Biochemist: The target is a DUF1428 domain-containing protein from Bdellovibrionota: MGKYLDICIQPVPKKNVADYRKTTKIVGQLLIKHGALSSSDYVADDKNATSLSFPKKIKTKSNEVLIVAMAEFKSATHRQQVFNKMLKDPRMVKLDMEPAWMDTDRALFGGFKLLVKVK

The starting nanobody is: EVQLVESGGGLVQAGGSLRLSCAASGFSVRRGLMGWYRQAPGKQRVVVASIYSRRFIDYANSVKGRFTISRDNAKNTVYLQMNSLKPEDTAVYYCARVTVVNDELEYSWGQGTQVTVSS

Backbone model:
């Protein structure tokens, strides 16, 4: 059971979602290979978004979708151990994680410790 | 031609701060793995921080919470912000680019910048 959640939220141009999906699938496989408990990406689908919603706050454009990438780990220490192994894997180092179409200035990321889990 | 030029080193008292810069040419720092390494007199060169993307960053345990690696894609530059410096941080600091050749990691190094922390 994961006690640490890593999140990355970023806008992706609609025309580049297929490229994003291909890359994030490989990253997810490598995360699992090196010990992450889970890896998944979701596309924002809030059709009644308000000014306080993630798409509005991050200033997602009409030609973009907002995507969240999530990964679970046993702990912050475990997450760092996985990242260390990832950064020594040639399959990871070969990837283009920040291609020209990606607006990294609007990306948000962080790690979170488990506060409460309800089964 | 790949070139890495470090700057921003110097003499600082314990508890002080320095910001190192690594100006890159011949490739984009946006692509691939970049890192800061250091070599104290008579010691092996060791990793201090690595950045692959804003999501995938790793630090040596001895510098966590004190050092921050970052990059500026528009300036093609990687930074190391060093806070709360200790005499043990005294070393030549090197910027490196890590690539893959024949499924192996290959390193390109700058010439280094001296950081000296006085007690």
């Amino acid at each position: 059971m994961g006690k640490y959640l890593d999140i990355c939220i970023q806008p992706v141009p609609k025309k580049n979602v297929a490229d994003y999906r291909k890359t994030t699938k490989i990253v997810g496989q490598l995360l699992i290979k090196h010990g992450a408990l889970s890896s998944s990406d979701y596309v924002a689908d809030d059709k009644n978004a308000t000014s306080l919603s993630f798409p509005k706050k991050i200033k997602t454009k009409s030609n973009e979708v907002l995507i969240v990438a999530m990964a679970e780990f046993k702990s912050a220490t475990h997450r760092q151990q996985v990242f260390n192994k990832m950064l020594k894997d040639p399959r990871m180092v070969k990837l283009d994680m920040e291609p020209a179409w990606m607006d990294t200035d609007r990306a948000l990321f962080g790690g979170f410790k488990l506060l409460v889990k309800v089964k | 031609e790949v070139q890495l030029v470090e700057s921003g080193g110097g003499l600082v008292q314990a508890g002080g701060s320095l910001r190192l810069s690594c100006a890159a040419s011949g490739f984009s720092v946006r692509r691939g793995l970049m890192g800061w390494y250091r070599q104290a007199p008579g010691k092996q060169r060791v990793v201090v921080a690595s950045i692959y993307s804003r999501r995938f960053i790793d630090y040596a345990n001895s510098v966590k919470g004190r050092f921050t690696i970052s990059r500026d894609n528009a300036k093609n530059t990687v930074y190391l912000q060093m806070n709360s410096l200790k005499p043990e941080d005294t070393a030549v600091y090197y910027c490196a680019r890590v690539t893959v050749v024949n499924d192996e990691l290959e390193y390109s190094w700058g010439q280094g910048t001296q950081v000296t922390v006085s007690s």

Structural biologist: All the structures and outcomes we discuss are computed predictions, not experimental measurements.

Biochemist: What does the first trial, R30K in the nanobody's CDR1, do?

Structural biologist: Predicted binding is about the same, so the starting design remains the parent, the best so far. Arginine hydrogen-bonds to the backbone of target E98 and lies along E98, P99 and A100. Lysine only grazes E98, suggesting those loop contacts contribute little.

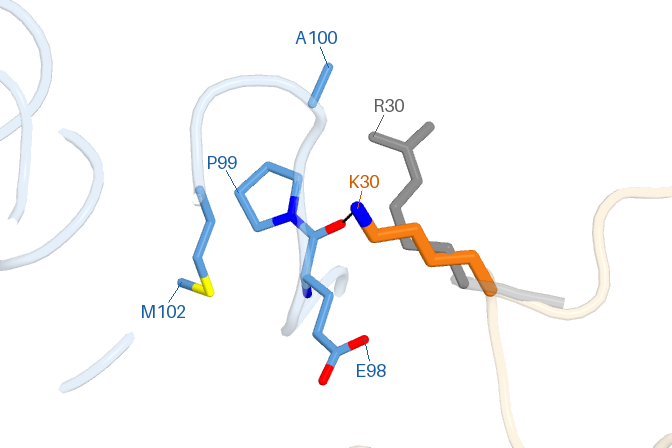
R30K, with the old side chain gray, the new one orange, and target E98, P99, A100 and M102 blue. Each close-up shows one of several predicted models, with close polar atoms joined by dashes; the text counts only contacts that most of the models share.

Biochemist: And L33F/V100W, in CDR1 and CDR3?

Structural biologist: That design is predicted to bind far worse. Binder F33 keeps target L87 but loses V93, while W100 keeps target P90 and V93 but loses K94. Binder L105 also leaves target K88 and P90. The rings may be too bulky, though neither can be blamed alone.

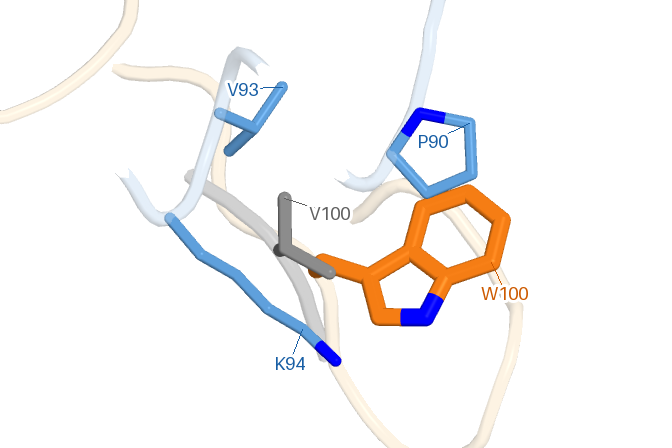
V100W beside target P90, V93 and K94.

Biochemist: What about R30Q/S53Y, in CDR1 and CDR2?

Structural biologist: It is predicted to bind much like the parent, which stays. Glutamine hydrogen-bonds to target E98, and tyrosine to the backbone of L95 and M97. Binder F56 meanwhile loses target V27 and M97, so gains and losses may cancel.

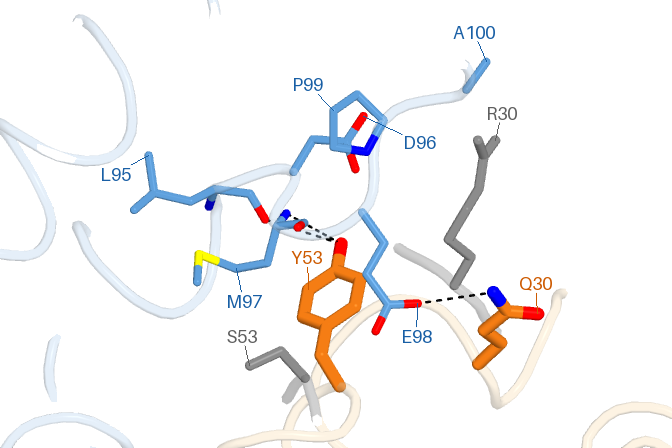
R30Q/S53Y with the target loop from L95 to A100.

Biochemist: How does D58F in CDR2 fare?

Structural biologist: It is predicted to bind better and becomes the parent. Aspartate hydrogen-bonds to Q80 and N84 on a target helix, whereas phenylalanine rests against them. The ring plausibly covers that surface without the cost of stripping water from a charge.

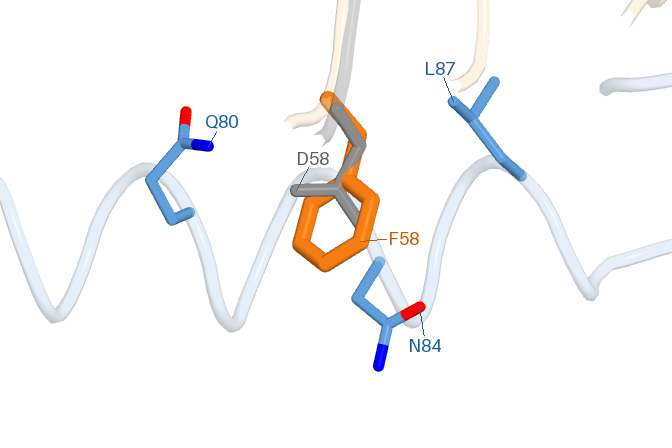
D58F near target Q80, N84 and L87.

Biochemist: What happens with R31K/R54K, in CDR1 and CDR2?

Structural biologist: This pair is predicted to bind better, and both are carried forward. Binder K31 forms a salt bridge with target D96, which the parent's arginine only brushes. K54 keeps arginine's contacts with target T104 and F109 and its salt bridge to D105, but loses a backbone hydrogen bond to E98. The new bridge may help, although the substitutions' effects can't be separated.

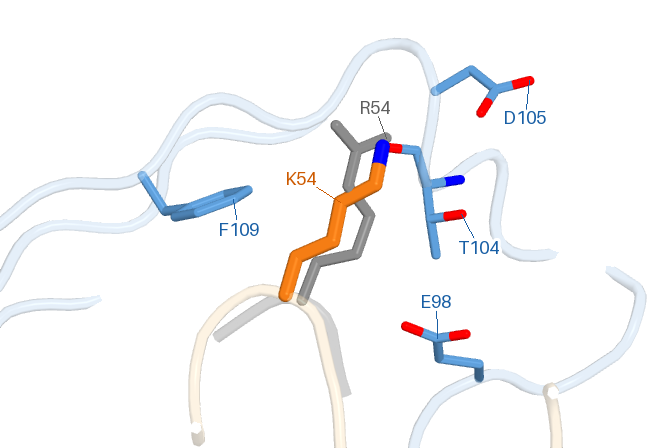
R54K among target E98, T104, D105 and F109.

Biochemist: And K31R/L105E, pairing a reversion with a CDR3 substitution?

Structural biologist: Predicted binding is far worse. Binder R31 still bridges to target D96. L105 lies against target K88, P90 and V93, whereas glutamate keeps only K88, forming a salt bridge. I suspect that pairing can't replace the lost nonpolar contact.

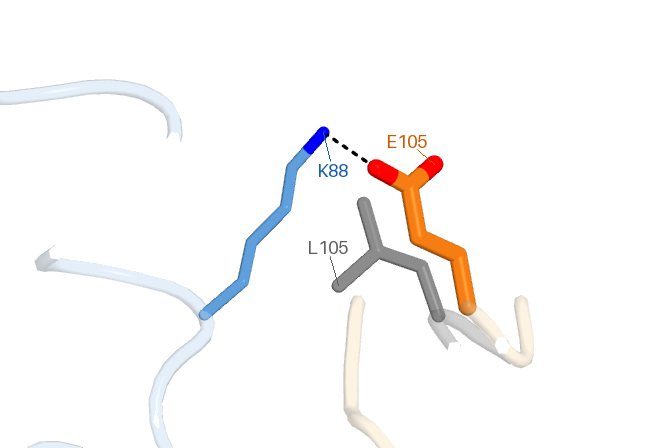
L105E beside target K88, with the old binder laid onto the new pose.

Biochemist: What does L105T do alone?

Structural biologist: It is predicted to bind far worse. Threonine merely skims target K88 and P90, and both it and binder L33 lose target V93. It is probably too short and polar for this patch.

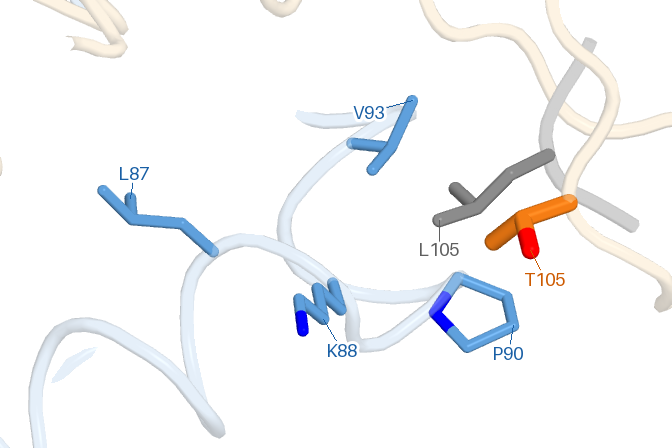
L105T with target L87, K88, P90 and V93.

Biochemist: How about S53G/K54R in CDR2?

Structural biologist: Predicted binding hardly changes, so the parent stands. Glycine gives up most of serine's contact with target E98. Arginine loses target F109 and the D105 salt bridge, but its backbone hydrogen-bonds to E98. Binder K31 also gains a bond to that residue's backbone, perhaps compensating.

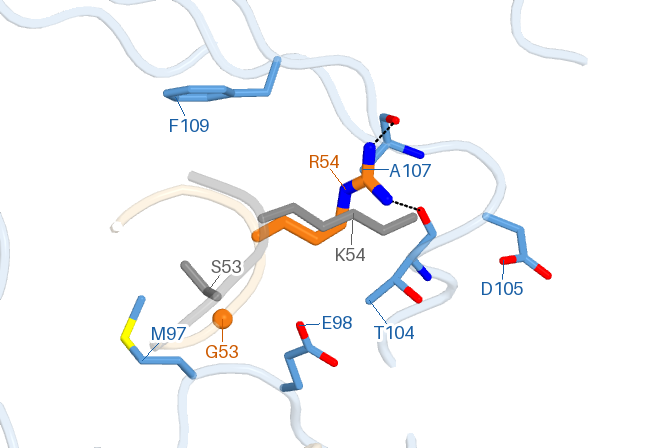
S53G/K54R near target M97, E98, T104, D105 and F109.

Biochemist: What comes of D103S/L105F in CDR3?

Structural biologist: The pair is predicted to bind far worse. Binder D103 only grazes the target, and serine makes no lasting contact. F105 keeps target K88 and V93 but trades P90 for L87. Shape may matter here as well as hydrophobicity, though serine could share the blame.

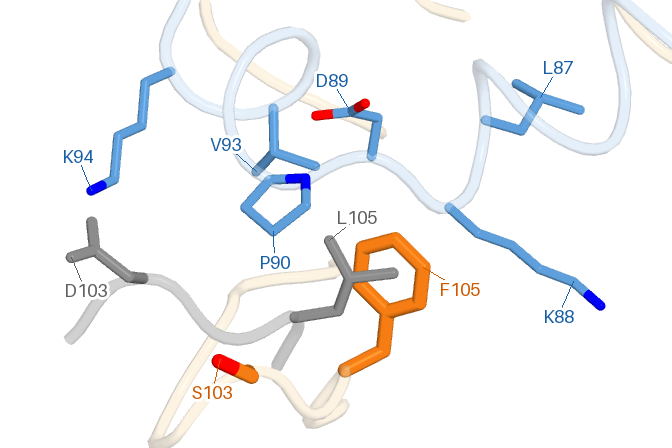
D103S/L105F with target L87, K88, P90, V93 and K94.

Biochemist: And R55F in CDR2?

Structural biologist: It is predicted to bind far worse than the parent. Arginine loosely borders target residues including D6, C8 and F83. Phenylalanine settles against C8, T104, A107 and F109, while binder K54 loses F109. The ring may displace its neighbor, but the contacts don't readily explain so large a drop.

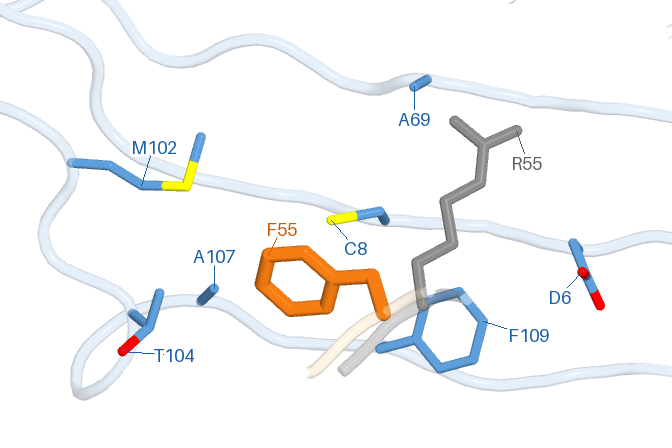
R55F among target D6, C8, T104, A107 and F109.

Biochemist: What is the outcome for L105Q?

Structural biologist: Binding is predicted to be far worse. Glutamine hydrogen-bonds to the backbone of target K88 but abandons P90 and V93. As with glutamate, a polar interaction seems a poor exchange for leucine's fit.

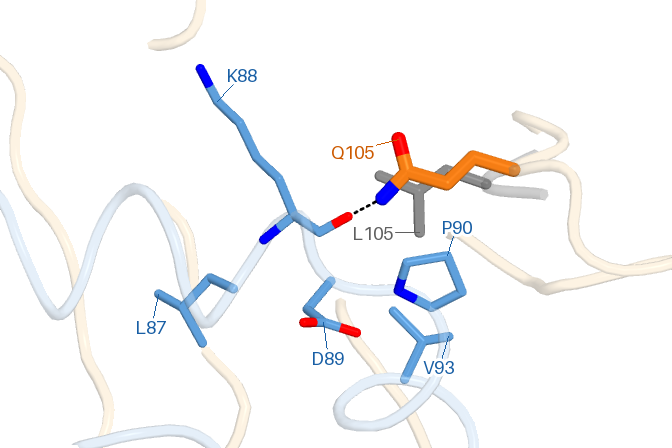
L105Q near target K88, P90 and V93.

Biochemist: How does I57H in CDR2 compare?

Structural biologist: It is predicted to bind worse. The backbones of binder I57 and Y59 hydrogen-bond to target Q80, and with histidine those bonds disappear. Isoleucine may hold this stretch in position.

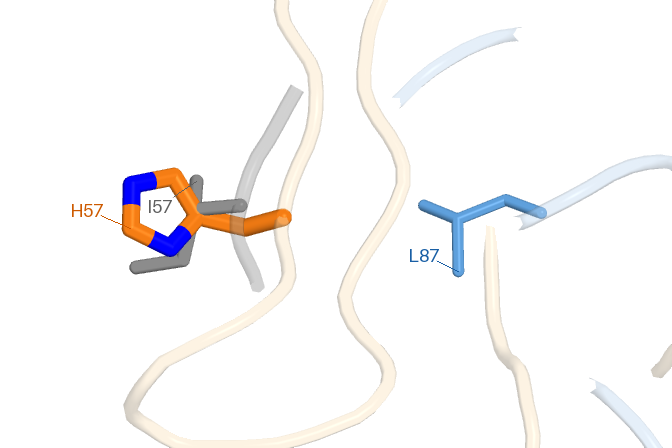
I57H beside target L87.

Biochemist: And I57L?

Structural biologist: Leucine is also predicted to bind worse. It loses the backbone bond to target Q80 and only brushes F83. Since it is similarly hydrophobic, isoleucine's beta branching, which favors an extended backbone, may be what counts.

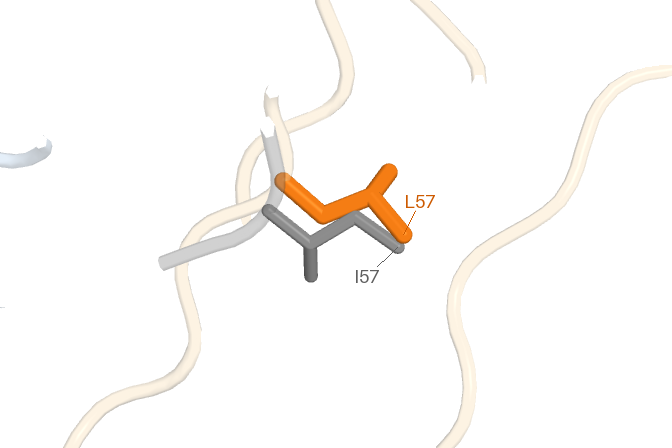
I57L, with no target residue near enough to be drawn.

Biochemist: What about L33A/K54R?

Structural biologist: This combination is predicted to bind worse. Alanine no longer reaches target L87 and V93, while arginine preserves lysine's contacts and adds hydrogen bonds to target E98 and T104. The missing leucine is the likelier cause, although it isn't isolated.

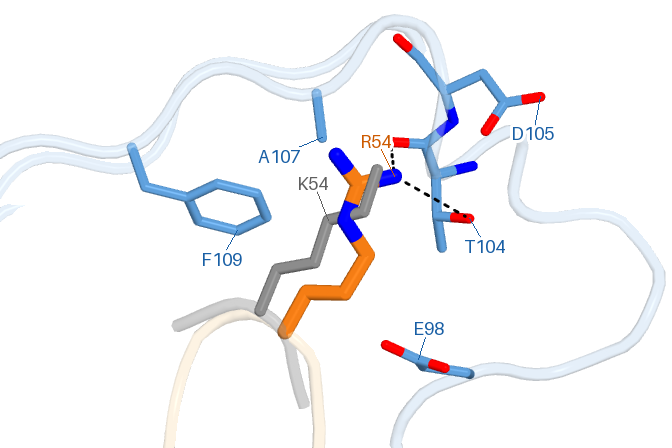
K54R with target E98, T104, D105 and F109.

Biochemist: What does L33M do?

Structural biologist: Predicted binding is worse. Methionine retains target L87 but loses V93, and binder Y52 loses its bond to the V93 backbone. A flexible, unbranched chain may fill this space less well than leucine.

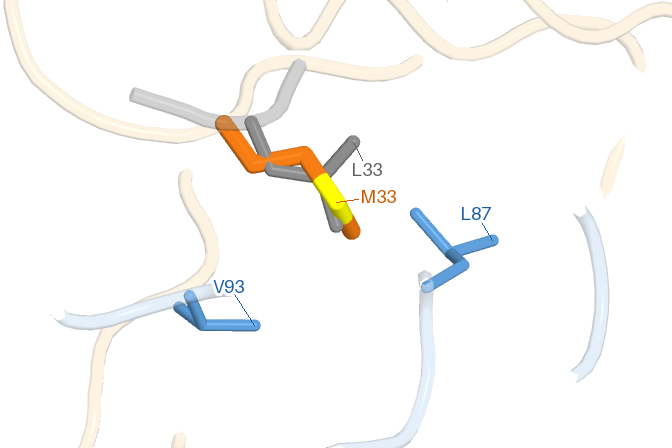
L33M beside target L87 and V93.

Biochemist: And L33I/D103W?

Structural biologist: It is predicted to bind worse, which the direct contacts don't explain. Isoleucine keeps target L87 and V93, and tryptophan gains firmer contact with P90 and K94. Small shifts elsewhere may matter, such as binder K54 leaving target F109.

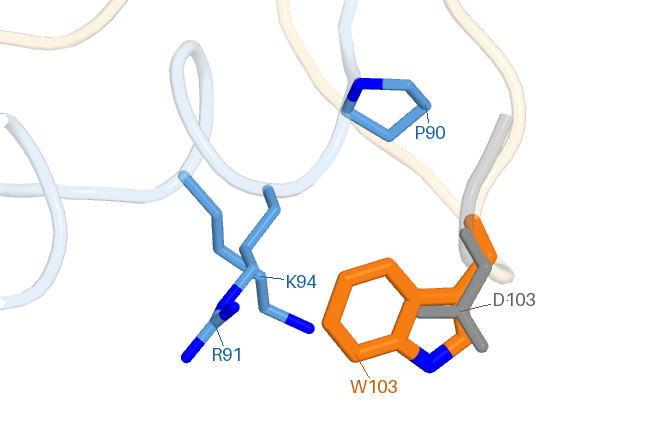
D103W near target P90, R91 and K94.

Biochemist: How does Y52L in CDR2 fare?

Structural biologist: It is predicted to bind better and becomes the parent. Tyrosine hydrogen-bonds to the backbone of target M92, V93 and L95. Leucine gives up those bonds and the V93 contact but still nestles against L87, M92 and M97. Binder R30 also takes over the salt bridge to target D96 from K31. This hydrophobic patch may prefer a smaller, wholly nonpolar side chain.

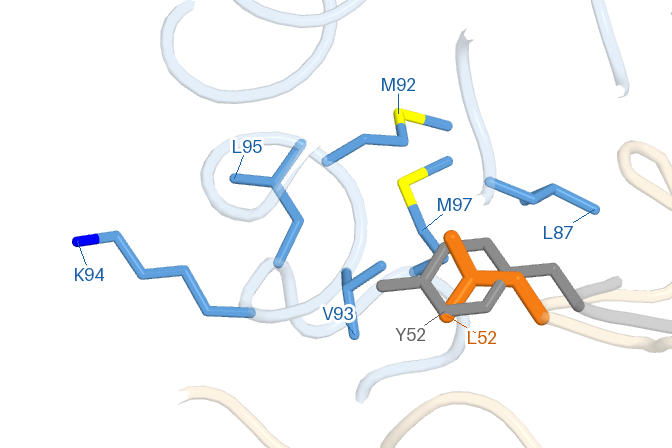
Y52L among target L87, M92, V93, L95 and M97.

Biochemist: What happens with V100E in CDR3?

Structural biologist: It is predicted to bind about equally well, so valine stays. Glutamate keeps target P90 and K94 but loses V93. Being near that lysine might offset the loss, though no salt bridge appears.

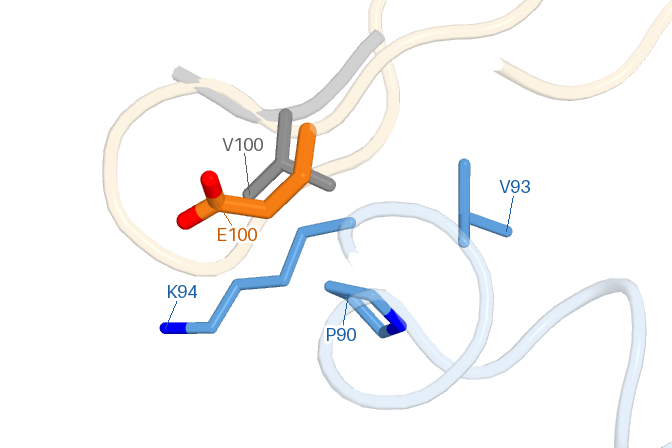
V100E beside target P90, V93 and K94.

Biochemist: Which design is best overall?

Structural biologist: The one carrying R31K/Y52L/R54K/D58F. It is predicted to bind far better than the start, with a confidently modelled interface.

Its sequence is: EVQLVESGGGLVQAGGSLRLSCAASGFSVRKGLMGWYRQAPGKQRVVVASILSKRFIFYANSVKGRFTISRDNAKNTVYLQMNSLKPEDTAVYYCARVTVVNDELEYSWGQGTQVTVSS

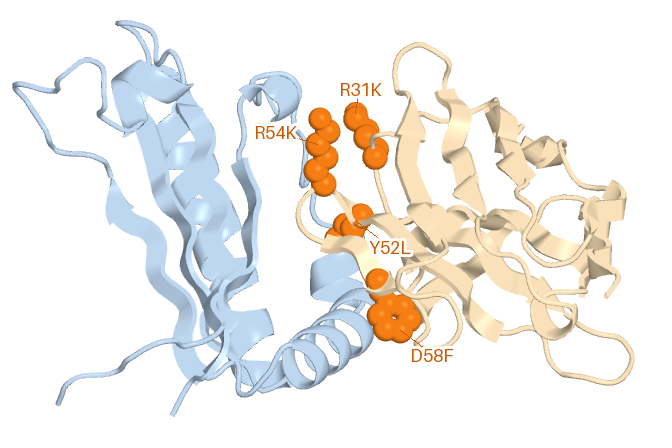
The final complex, with the target pale blue, the binder pale orange, and side chains that differ from the start as orange spheres.

Biochemist: So what does this target want from a binder?

Structural biologist: The predictions favor well-fitted nonpolar side chains against its helices. That means leucine at binder position 105 for target K88, P90 and V93, at 33 for L87 and V93, and at 52 for L87, M92 and the loop residue M97. Phenylalanine at 58 suits target N84, and isoleucine at 57 seems to support the neighboring backbone. Binder F56 covers target V27, F83, M92 and M97, though no trial varies it.

Around that core, positive binder residues meet target acids: R30 with D96, K54 with D105, and framework R71 with E98. Binder positions 30, 53 and 100 tolerate some change.

The predictions disfavor polar or charged residues at 105, phenylalanine at 55, and histidine or leucine at 57. Every design that replaces binder L33 or L105 is predicted to bind worse, even when the replacement is hydrophobic. Extra hydrogen bonds or salt bridges are no reliable gain, especially when they cost nonpolar fit.